# A minibinder for a Rachicladosporium SGNH hydrolase-type esterase domain-containing protein

Target sequence: MRSFLVFLSLALSVLSAPSPSPPFFRATSLNGKALAILPLGDSITLGWKDPSGNGYRKPLYDLLTTAHTHTTFLGSYVSGNFSQPHHEGHGGATSTVIAQAATEMHDSVDPNLVLLHAGVNDAALAAYAHEPEPIAGIGEVEKLIDLVTEFWPRAAVLVARIIPVDPAEFAEGLETQRNVDAINERISYVVAQRAYFGRRIALVDMSHGPITAADLVDFAHPSPEGYAKMADLWFTGIQDVVARGWVPEP

Starting binder: MELTEEEKEREEQKRIRQEIREYVKSRFFKLRYDEDGNPLTKEERREALRELGVELSSLFGGYFI

Folding the sequences together gives this model.
Amino acid sequence: MRSFLVFLSLALSVLSAPSPSPPFFRATSLNGKALAILPLGDSITLGWKDPSGNGYRKPLYDLLTTAHTHTTFLGSYVSGNFSQPHHEGHGGATSTVIAQAATEMHDSVDPNLVLLHAGVNDAALAAYAHEPEPIAGIGEVEKLIDLVTEFWPRAAVLVARIIPVDPAEFAEGLETQRNVDAINERISYVVAQRAYFGRRIALVDMSHGPITAADLVDFAHPSPEGYAKMADLWFTGIQDVVARGWVPEP
Amino acid sequence: MELTEEEKEREEQKRIRQEIREYVKSRFFKLRYDEDGNPLTKEERREALRELGVELSSLFGGYFI
Repeated sequence: MRSFLVFLSLALSVLSAPSPSPPFFRATSLNGKALAILPLGDSITLGWKDPSGNGYRKPLYDLLTTAHTHTTFLGSYVSGNFSQPHHEGHGGATSTVIAQAATEMHDSVDPNLVLLHAGVNDAALAAYAHEPEPIAGIGEVEKLIDLVTEFWPRAAVLVARIIPVDPAEFAEGLETQRNVDAINERISYVVAQRAYFGRRIALVDMSHGPITAADLVDFAHPSPEGYAKMADLWFTGIQDVVARGWVPEP
Repeated sequence: MELTEEEKEREEQKRIRQEIREYVKSRFFKLRYDEDGNPLTKEERREALRELGVELSSLFGGYFI
């Protein structure tokens, strides 16, 4: 128990510090890399409130194309106006709903990389319901993370500490942001702990900038520029897990 | 004068959020008590919240947030 906590702390420090891969490794490891990516999440993964419907997915695809990868996006839904429009973003979905969707579709796709951004609807639900701490969403996000690693055990999994909400935009805003913060702390812990025990899972921290409330067009959804910032953070995370050798051939 | 497209969207979002509040409020009893009026256990309340989350996702989609 004590050695586990010590290793967890050290593992979190190593994983949470985006140690820059040497530039030549990032360029080399992405050139020609085949990526079969599952964008998994809620309305933010769907690209809600982006007029094009592209969200972060097209800007990320553009970065990956510029890096000379062979990238396909997977998923049950089609949104946006670009050549890889598939995704598994479920509008308004809590972690429970996302887990139900993954359970139904996981046999239909074979990703080598999963991008998980989920928890804001769990945070908002708890705020609307005035749920006392600890909120159920903390446990539900953890269950979702574990389910993803179970369903796609050969994939590298990138899990975001999710973007902030705008607490000034709605009456429940401050409580929702506190719930987002609590979920993000659990995400950091779970990712570090599972990575320490050998899962190919890594954190992408979207909660400490450059995305702020100023990048939102409503209480929760990014502008196109905010979505592009999410894409930059995903891209850095992808470079890291590819450089680690965690992303197998499709 | 005339509301911009951004102002119209913001007003619609406020109306939808109020609708979500009323829906959640209508569930407050079911979040605390079973059909016989007995207080829910902690796990039963968490299950009721999970079910409410499914309902809100289905009814409101991306507007739920």

The structures and binding effects described here, however plausible, were computed rather than measured.

## Around the target's Leu125, Tyr128 and Trp48

The first mutant was Ile20Tyr, in the binder's helix 1, where isoleucine lay against the target's Tyr128. Relative to the starting design, which served as the template, predicted binding deteriorated sharply. No reliable pose emerged, so the new contacts were unknown. A space suited to a compact aliphatic side chain may have been too tight for a phenol ring.

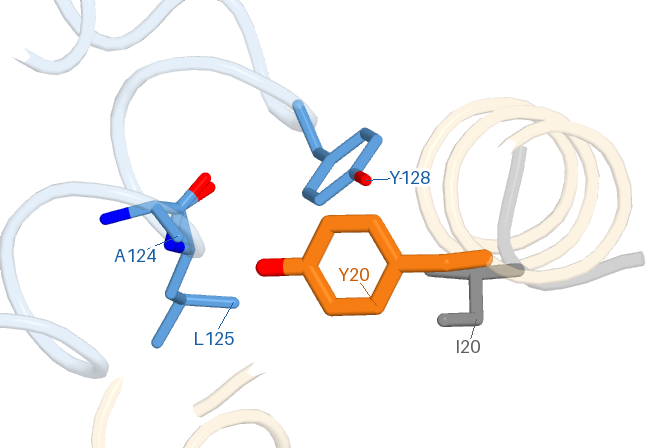
Ile20Tyr overlaid on the template's pose near target Ala124, Leu125 and Tyr128, with the old side chain gray, the new one orange and target residues blue. Only one of the repeated predictions is pictured each time, with dashes for its possible hydrogen bonds; only those that persist from model to model count as bonds in the text.

Lys42Arg + Leu49Ile changed helix 2, where Lys42 had no lasting target contact and Leu49 rested on the target's Glu131. When this pair was modeled, the complex was stabilized, and the mutant became the template. Arg42 only grazed the target's Pro134, while Ile49 kept the Glu131 contact and added Leu125. Isoleucine's earlier branch point may have brought nonpolar surface closer to that leucine, but neither change was tested alone.

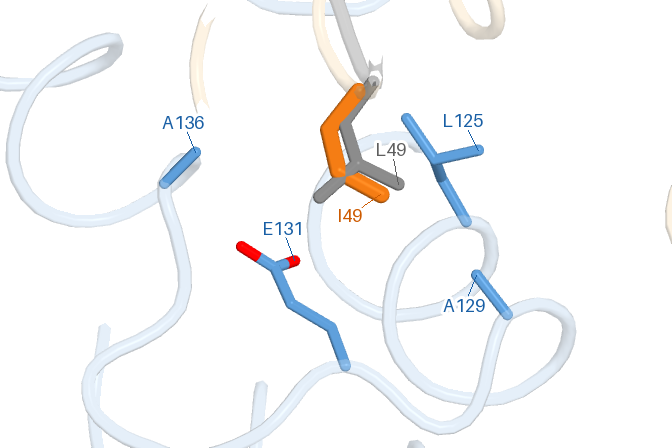
Leu49Ile with target Leu125, Ala129, Glu131 and Ala136.

Tyr63Asn replaced a ring in the binder's C-terminal loop that had leaned on the target's Trp48. Its predicted effect on binding was severely detrimental, and the binder could not be placed with confidence. A small polar amide offers little surface to an indole, so the aromatic pairing had probably helped anchor the loop.

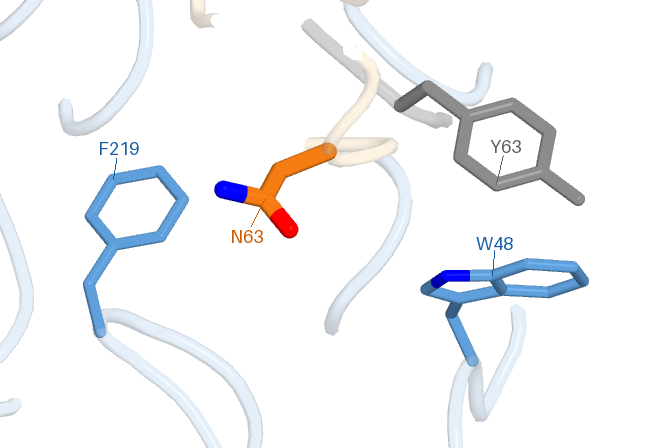
Tyr63Asn with target Trp48 and Phe219.

Leu56Phe enlarged a helix 2 residue that only brushed the target's Leu125. It yielded a binder predicted to grip far less firmly than the template, with no dependable pose. Light contact need not mean spare room: leucine's shape may have mattered to the packing of the binder itself.

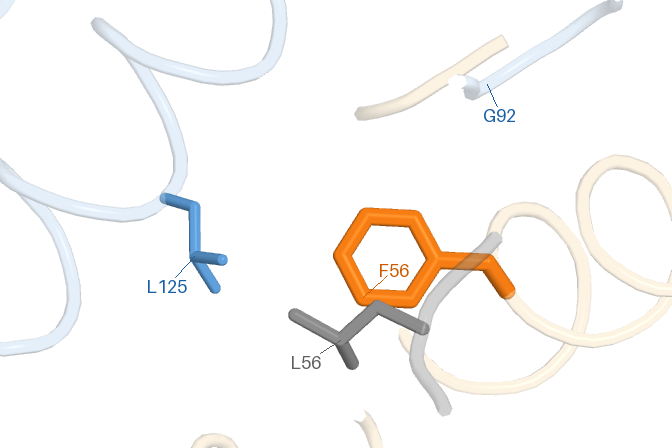
Leu56Phe with target Gly92 and Leu125.

Arg46Gln + Leu56Asn altered that same leucine along with helix 2's Arg46, which lay on the target's Ala136. Predicted affinity worsened greatly, and again no pose was convincing. Shortening and neutralizing Arg46 could have contributed. Still, neither a larger aromatic nor a polar residue had fared well at 56, consistent with a need for leucine's particular nonpolar fit.

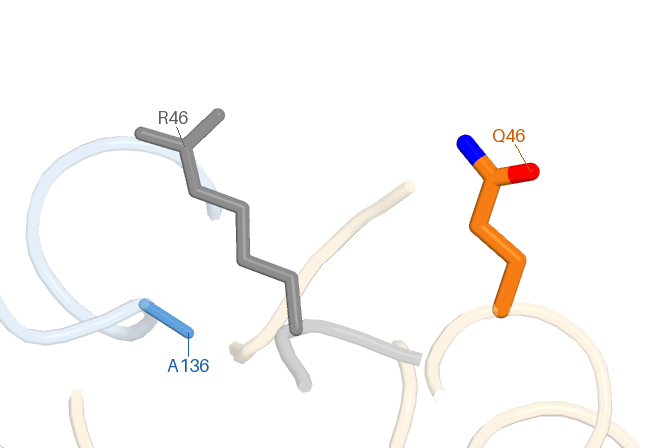
Arg46Gln overlaid on the template's pose beside target Ala136.

## The target's His90–Ala93 loop and its surroundings

Ser57Asn + Ile65Thr touched two regions. Ser57, in helix 2, skimmed the target's Gly91, Gly92, Ala93 and Val97, while the terminal Ile65 nestled among the target's Val120, Asn121, Phe219, Ala220 and His221. Owing to these changes, the modeled complex weakened greatly.

Asn57 hydrogen-bonded to the backbone of Gly91 and Gly92 and met Val97, and the binder's Arg45 gained contact with target Pro132. Thr65, however, retained only Val120 and Asn121. The lost packing at the terminus was the likelier cause, although the pairing left this unproven. New hydrogen bonds do not guarantee a net gain, since they must replace bonds to water.

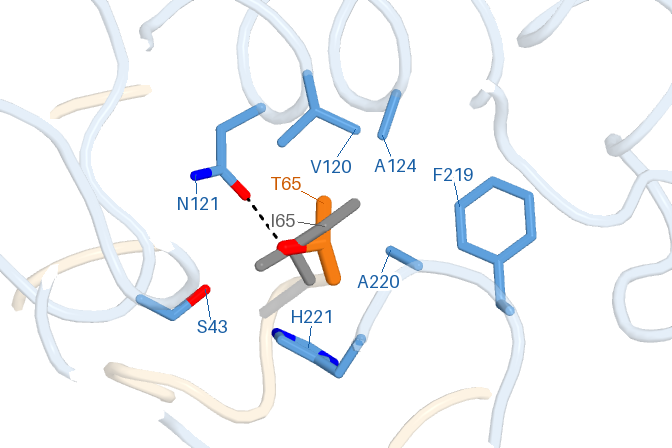
Ile65Thr with target Val120, Asn121, Phe219, Ala220 and His221.

Gly61His added a side chain where the binder's loop passed lightly over the target's Gly91 and Gly92. Predicted binding persisted essentially unchanged, and the template was kept. His61 made the same faint contacts, suggesting that its ring found room but nothing useful to hold.

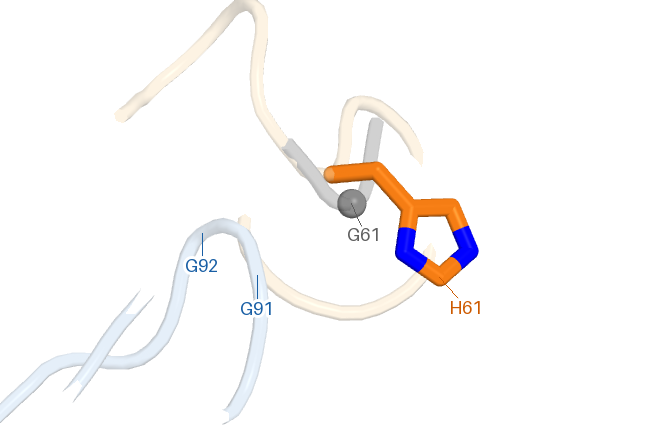
Gly61His with target Gly91 and Gly92.

Ser57Tyr put an aromatic in place of the serine that skimmed the target's Gly91–Ala93 stretch and Val97. When it was modeled, the complex was stabilized, making this mutant the template. Tyr57 settled against His90, Gly92, Ala93 and Val97. Elsewhere, the binder's Arg45 gained target Pro132, while its Arg17 lost Phe170 and its Ile65 lost Ala220. Glycine and alanine leave the backbone exposed, and a flat ring probably covered that surface much better than serine could.

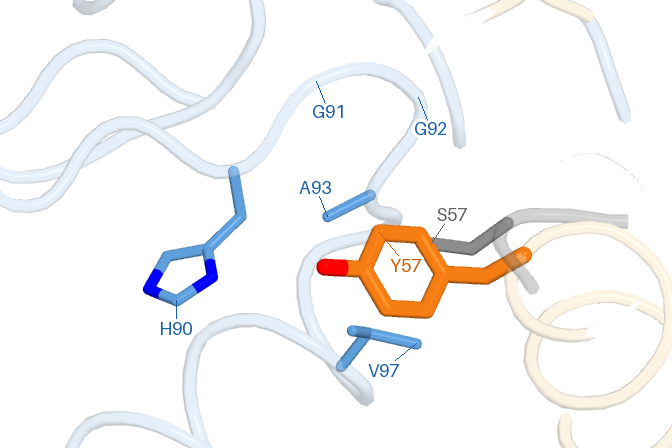
Ser57Tyr with target His90, Gly91, Gly92, Ala93 and Val97.

Arg50Lys + Gly53Val lay in helix 2. Arg50 formed a salt bridge with the target's Glu140, close to the like-charged Lys143, and Gly53 just reached the target's Thr94, Val97 and Leu125. The predicted effect was strongly detrimental, leaving no trustworthy pose. Since lysine preserved the charge, crowding by valine where there had been no side chain was a reasonable suspect. The loss of arginine's reach and hydrogen-bonding geometry could also have mattered.

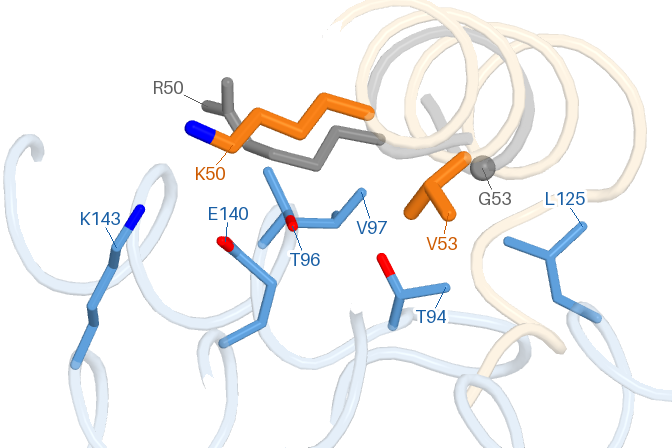
Arg50Lys + Gly53Val overlaid on the template's pose near target Thr94, Val97, Leu125, Glu140 and Lys143.

Tyr57Glu exchanged the ring covering the target's His90, Gly92, Ala93 and Val97 for a carboxylate. The resulting binder was predicted to hold the target much less firmly and had no credible pose. Glutamate presumably gave up the broad packing while bringing a charge, costly to strip of water, to a surface with no clear counter-charge.

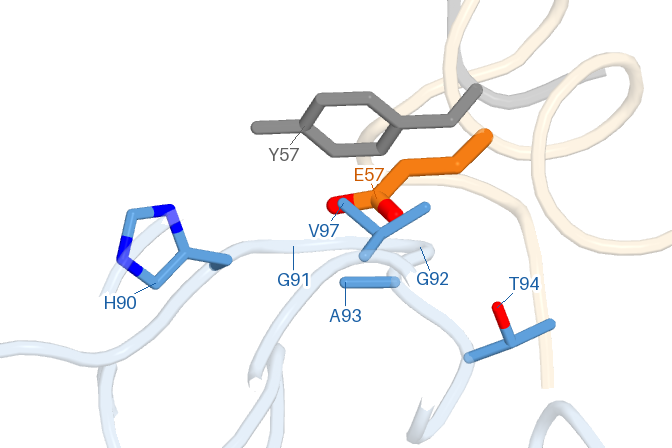
Tyr57Glu overlaid on the template's pose near target His90–Thr94 and Val97.

Ile49Arg placed a long cation where helix 2 contacted the target's Leu125 and Glu131. Computed affinity fell steeply, and no pose could be relied upon. The nearby glutamate might have seemed an inviting partner, but leucine and isoleucine had both been accommodated here, suggesting that the site chiefly needed a compact hydrophobic group.

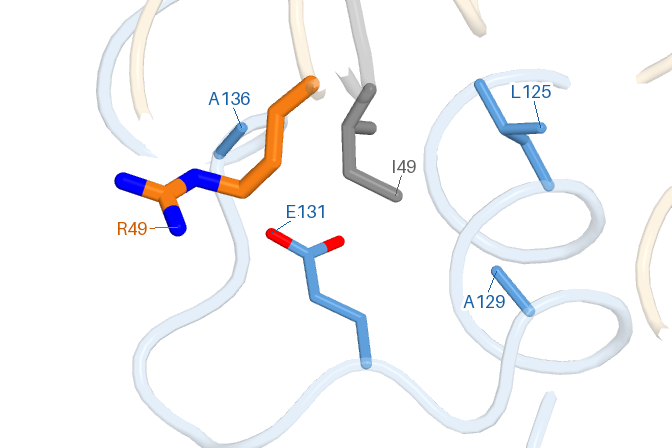
Ile49Arg overlaid on the template's pose near target Leu125, Ala129, Glu131 and Ala136.

Arg21Val + Tyr57Gln changed both helices. Arg21, in helix 1, lay on the target's Tyr128 and formed a salt bridge with Glu172, while Tyr57 covered the His90 loop and Val97. With both replaced, the predicted complex weakened greatly, and the binder adopted a different pose. Val21 contacted the target's Tyr128 and Ala129, and Gln57 met Trp48 instead of its former partners. Losing the salt bridge and the ring together may have let the binder shift, though their shares could not be separated.

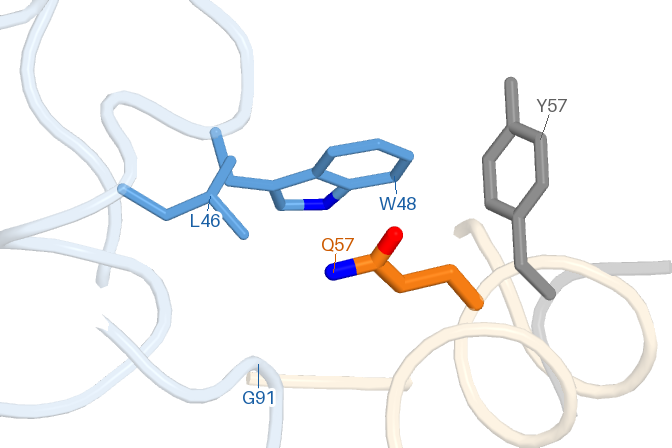
Tyr57Gln, with the template overlaid on the mutant's pose, near target Leu46, Trp48 and Gly91.

## Helix 1 and the edges of the interface

Arg10Lys swapped one cation for another at a helix 1 position that grazed the target's Val217. Relative to the template, predicted binding stayed about level, so the change was not carried forward. Lys10 had no persistent target contact, implying that the original touch had contributed little.

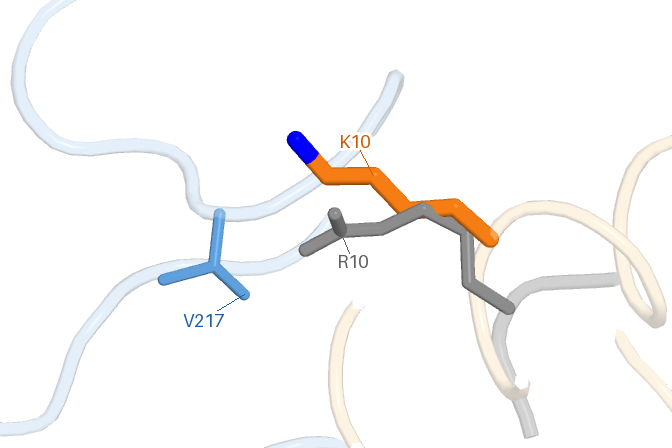
Arg10Lys with target Val217.

Arg17His shortened a helix 1 side chain that rested on the target's Tyr128 and Phe219. When it was modeled, the stability of the complex was largely unaffected, and the template stood. His17 kept only Phe219. Meanwhile, the binder's Arg45 traded target Pro132 for a salt bridge with Glu131, its Tyr57 reached Gly91, and its Ile65 gained a backbone hydrogen bond to Asn121. These small adjustments may have offset the lost contact.

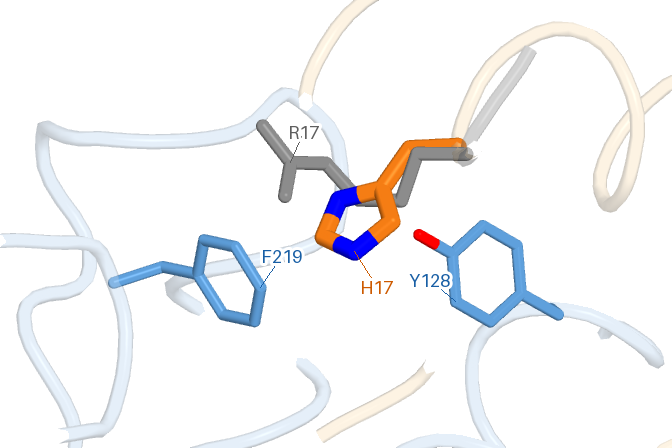
Arg17His with target Tyr128 and Phe219.

Glu9Asp + Val54Thr involved two lightly engaged residues: Glu9 in helix 1 just reached the target's Lys49, and Val54 in helix 2 brushed Thr96, Val97 and Gln100. The predicted effect was roughly neutral, and neither change was retained. Asp9 formed a salt bridge with Lys49, Thr54 grazed only Val97, and the binder's Tyr57 picked up Gly91. Salt bridges at an interface's edge often add little because water competes for both charges, although opposing effects could also have canceled.

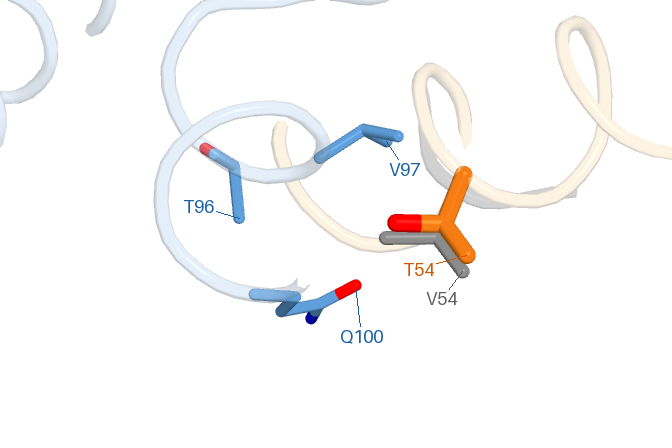
Val54Thr with target Thr96, Val97 and Gln100.

## The binder's C-terminal loop

Gly62Lys introduced a long side chain where the loop made only glancing contact with the target's Trp48 and Gly91. It yielded a binder predicted to grip more firmly, which became the template. Lys62 lay against both residues and formed a backbone-to-backbone hydrogen bond with Gly91. The binder's Arg17 also regained Phe170, and its Tyr57 contacted Gly91. No salt bridge appeared at 62, so the benefit probably came from lysine's hydrocarbon stem meeting the indole, and perhaps from a less flexible loop.

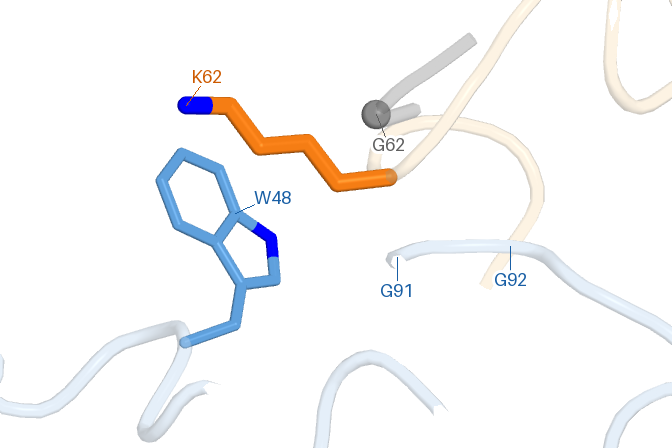
Gly62Lys with target Trp48, Gly91 and Gly92.

Arg50Val + Phe64Leu removed helix 2's salt bridge to the target's Glu140 and a loop ring that sat among the target's Gly92, Asn121, Ala124, Leu125 and Tyr128. Predicted affinity worsened, and the template was kept. Val50 touched Thr96 and Glu140 without any charge pairing, while Leu64 only brushed Asn121 and His221. The binder's Lys62 lost Trp48, though its Arg42 gained Pro134. Leucine apparently could not fill the ring's space, but the missing salt bridge may have shared the blame.

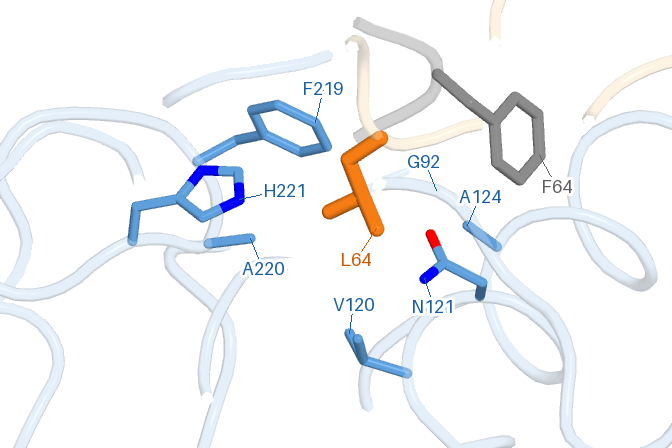
Phe64Leu with target Gly92, Asn121, Ala124 and His221.

## The interface as a whole

The best design carried Lys42Arg + Leu49Ile + Ser57Tyr + Gly62Lys. It had a confidently modeled interface and was predicted to bind far better than the starting binder.

Its sequence was: MELTEEEKEREEQKRIRQEIREYVKSRFFKLRYDEDGNPLTREERREAIRELGVELYSLFGKYFI

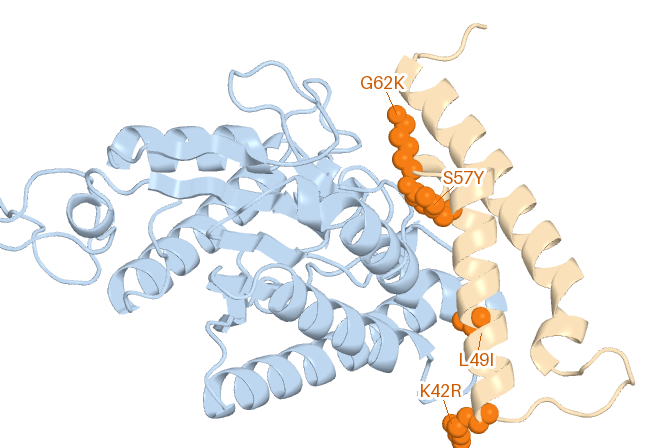
The whole final complex, with the target pale blue, the binder pale orange and the side chains that differ from the start as orange spheres.

The predictions favored close packing over a broad surface. The clearest gains came from giving lightly engaged binder positions more to pack with: an aromatic at 57 over the target's His90–Ala93 loop and Val97, and a long side chain at 62 against Trp48 and Gly91. The binder's loop also appeared to need Tyr63 on Trp48. Less directly, paired changes supported Phe64 beside the target's Leu125 and Tyr128, and Ile65 between Val120 and Phe219.

Along the helices, the models favored medium-sized aliphatic residues: Ile20 against the target's Tyr128, and Ile49 and Leu56 near Leu125. Arg21 and Arg50, paired with the target's Glu172 and Glu140, seemed worth keeping, as did Arg46 and Gly53, though none was changed alone. Binder positions 9, 10, 17, 54 and 61 tolerated the substitutions tried, without clear benefit.

What the predictions argued against was aromatic bulk at 20 or 56, a buried charge at 49 or 57, and small polar replacements for the loop's large packing residues, even when new hydrogen bonds formed elsewhere.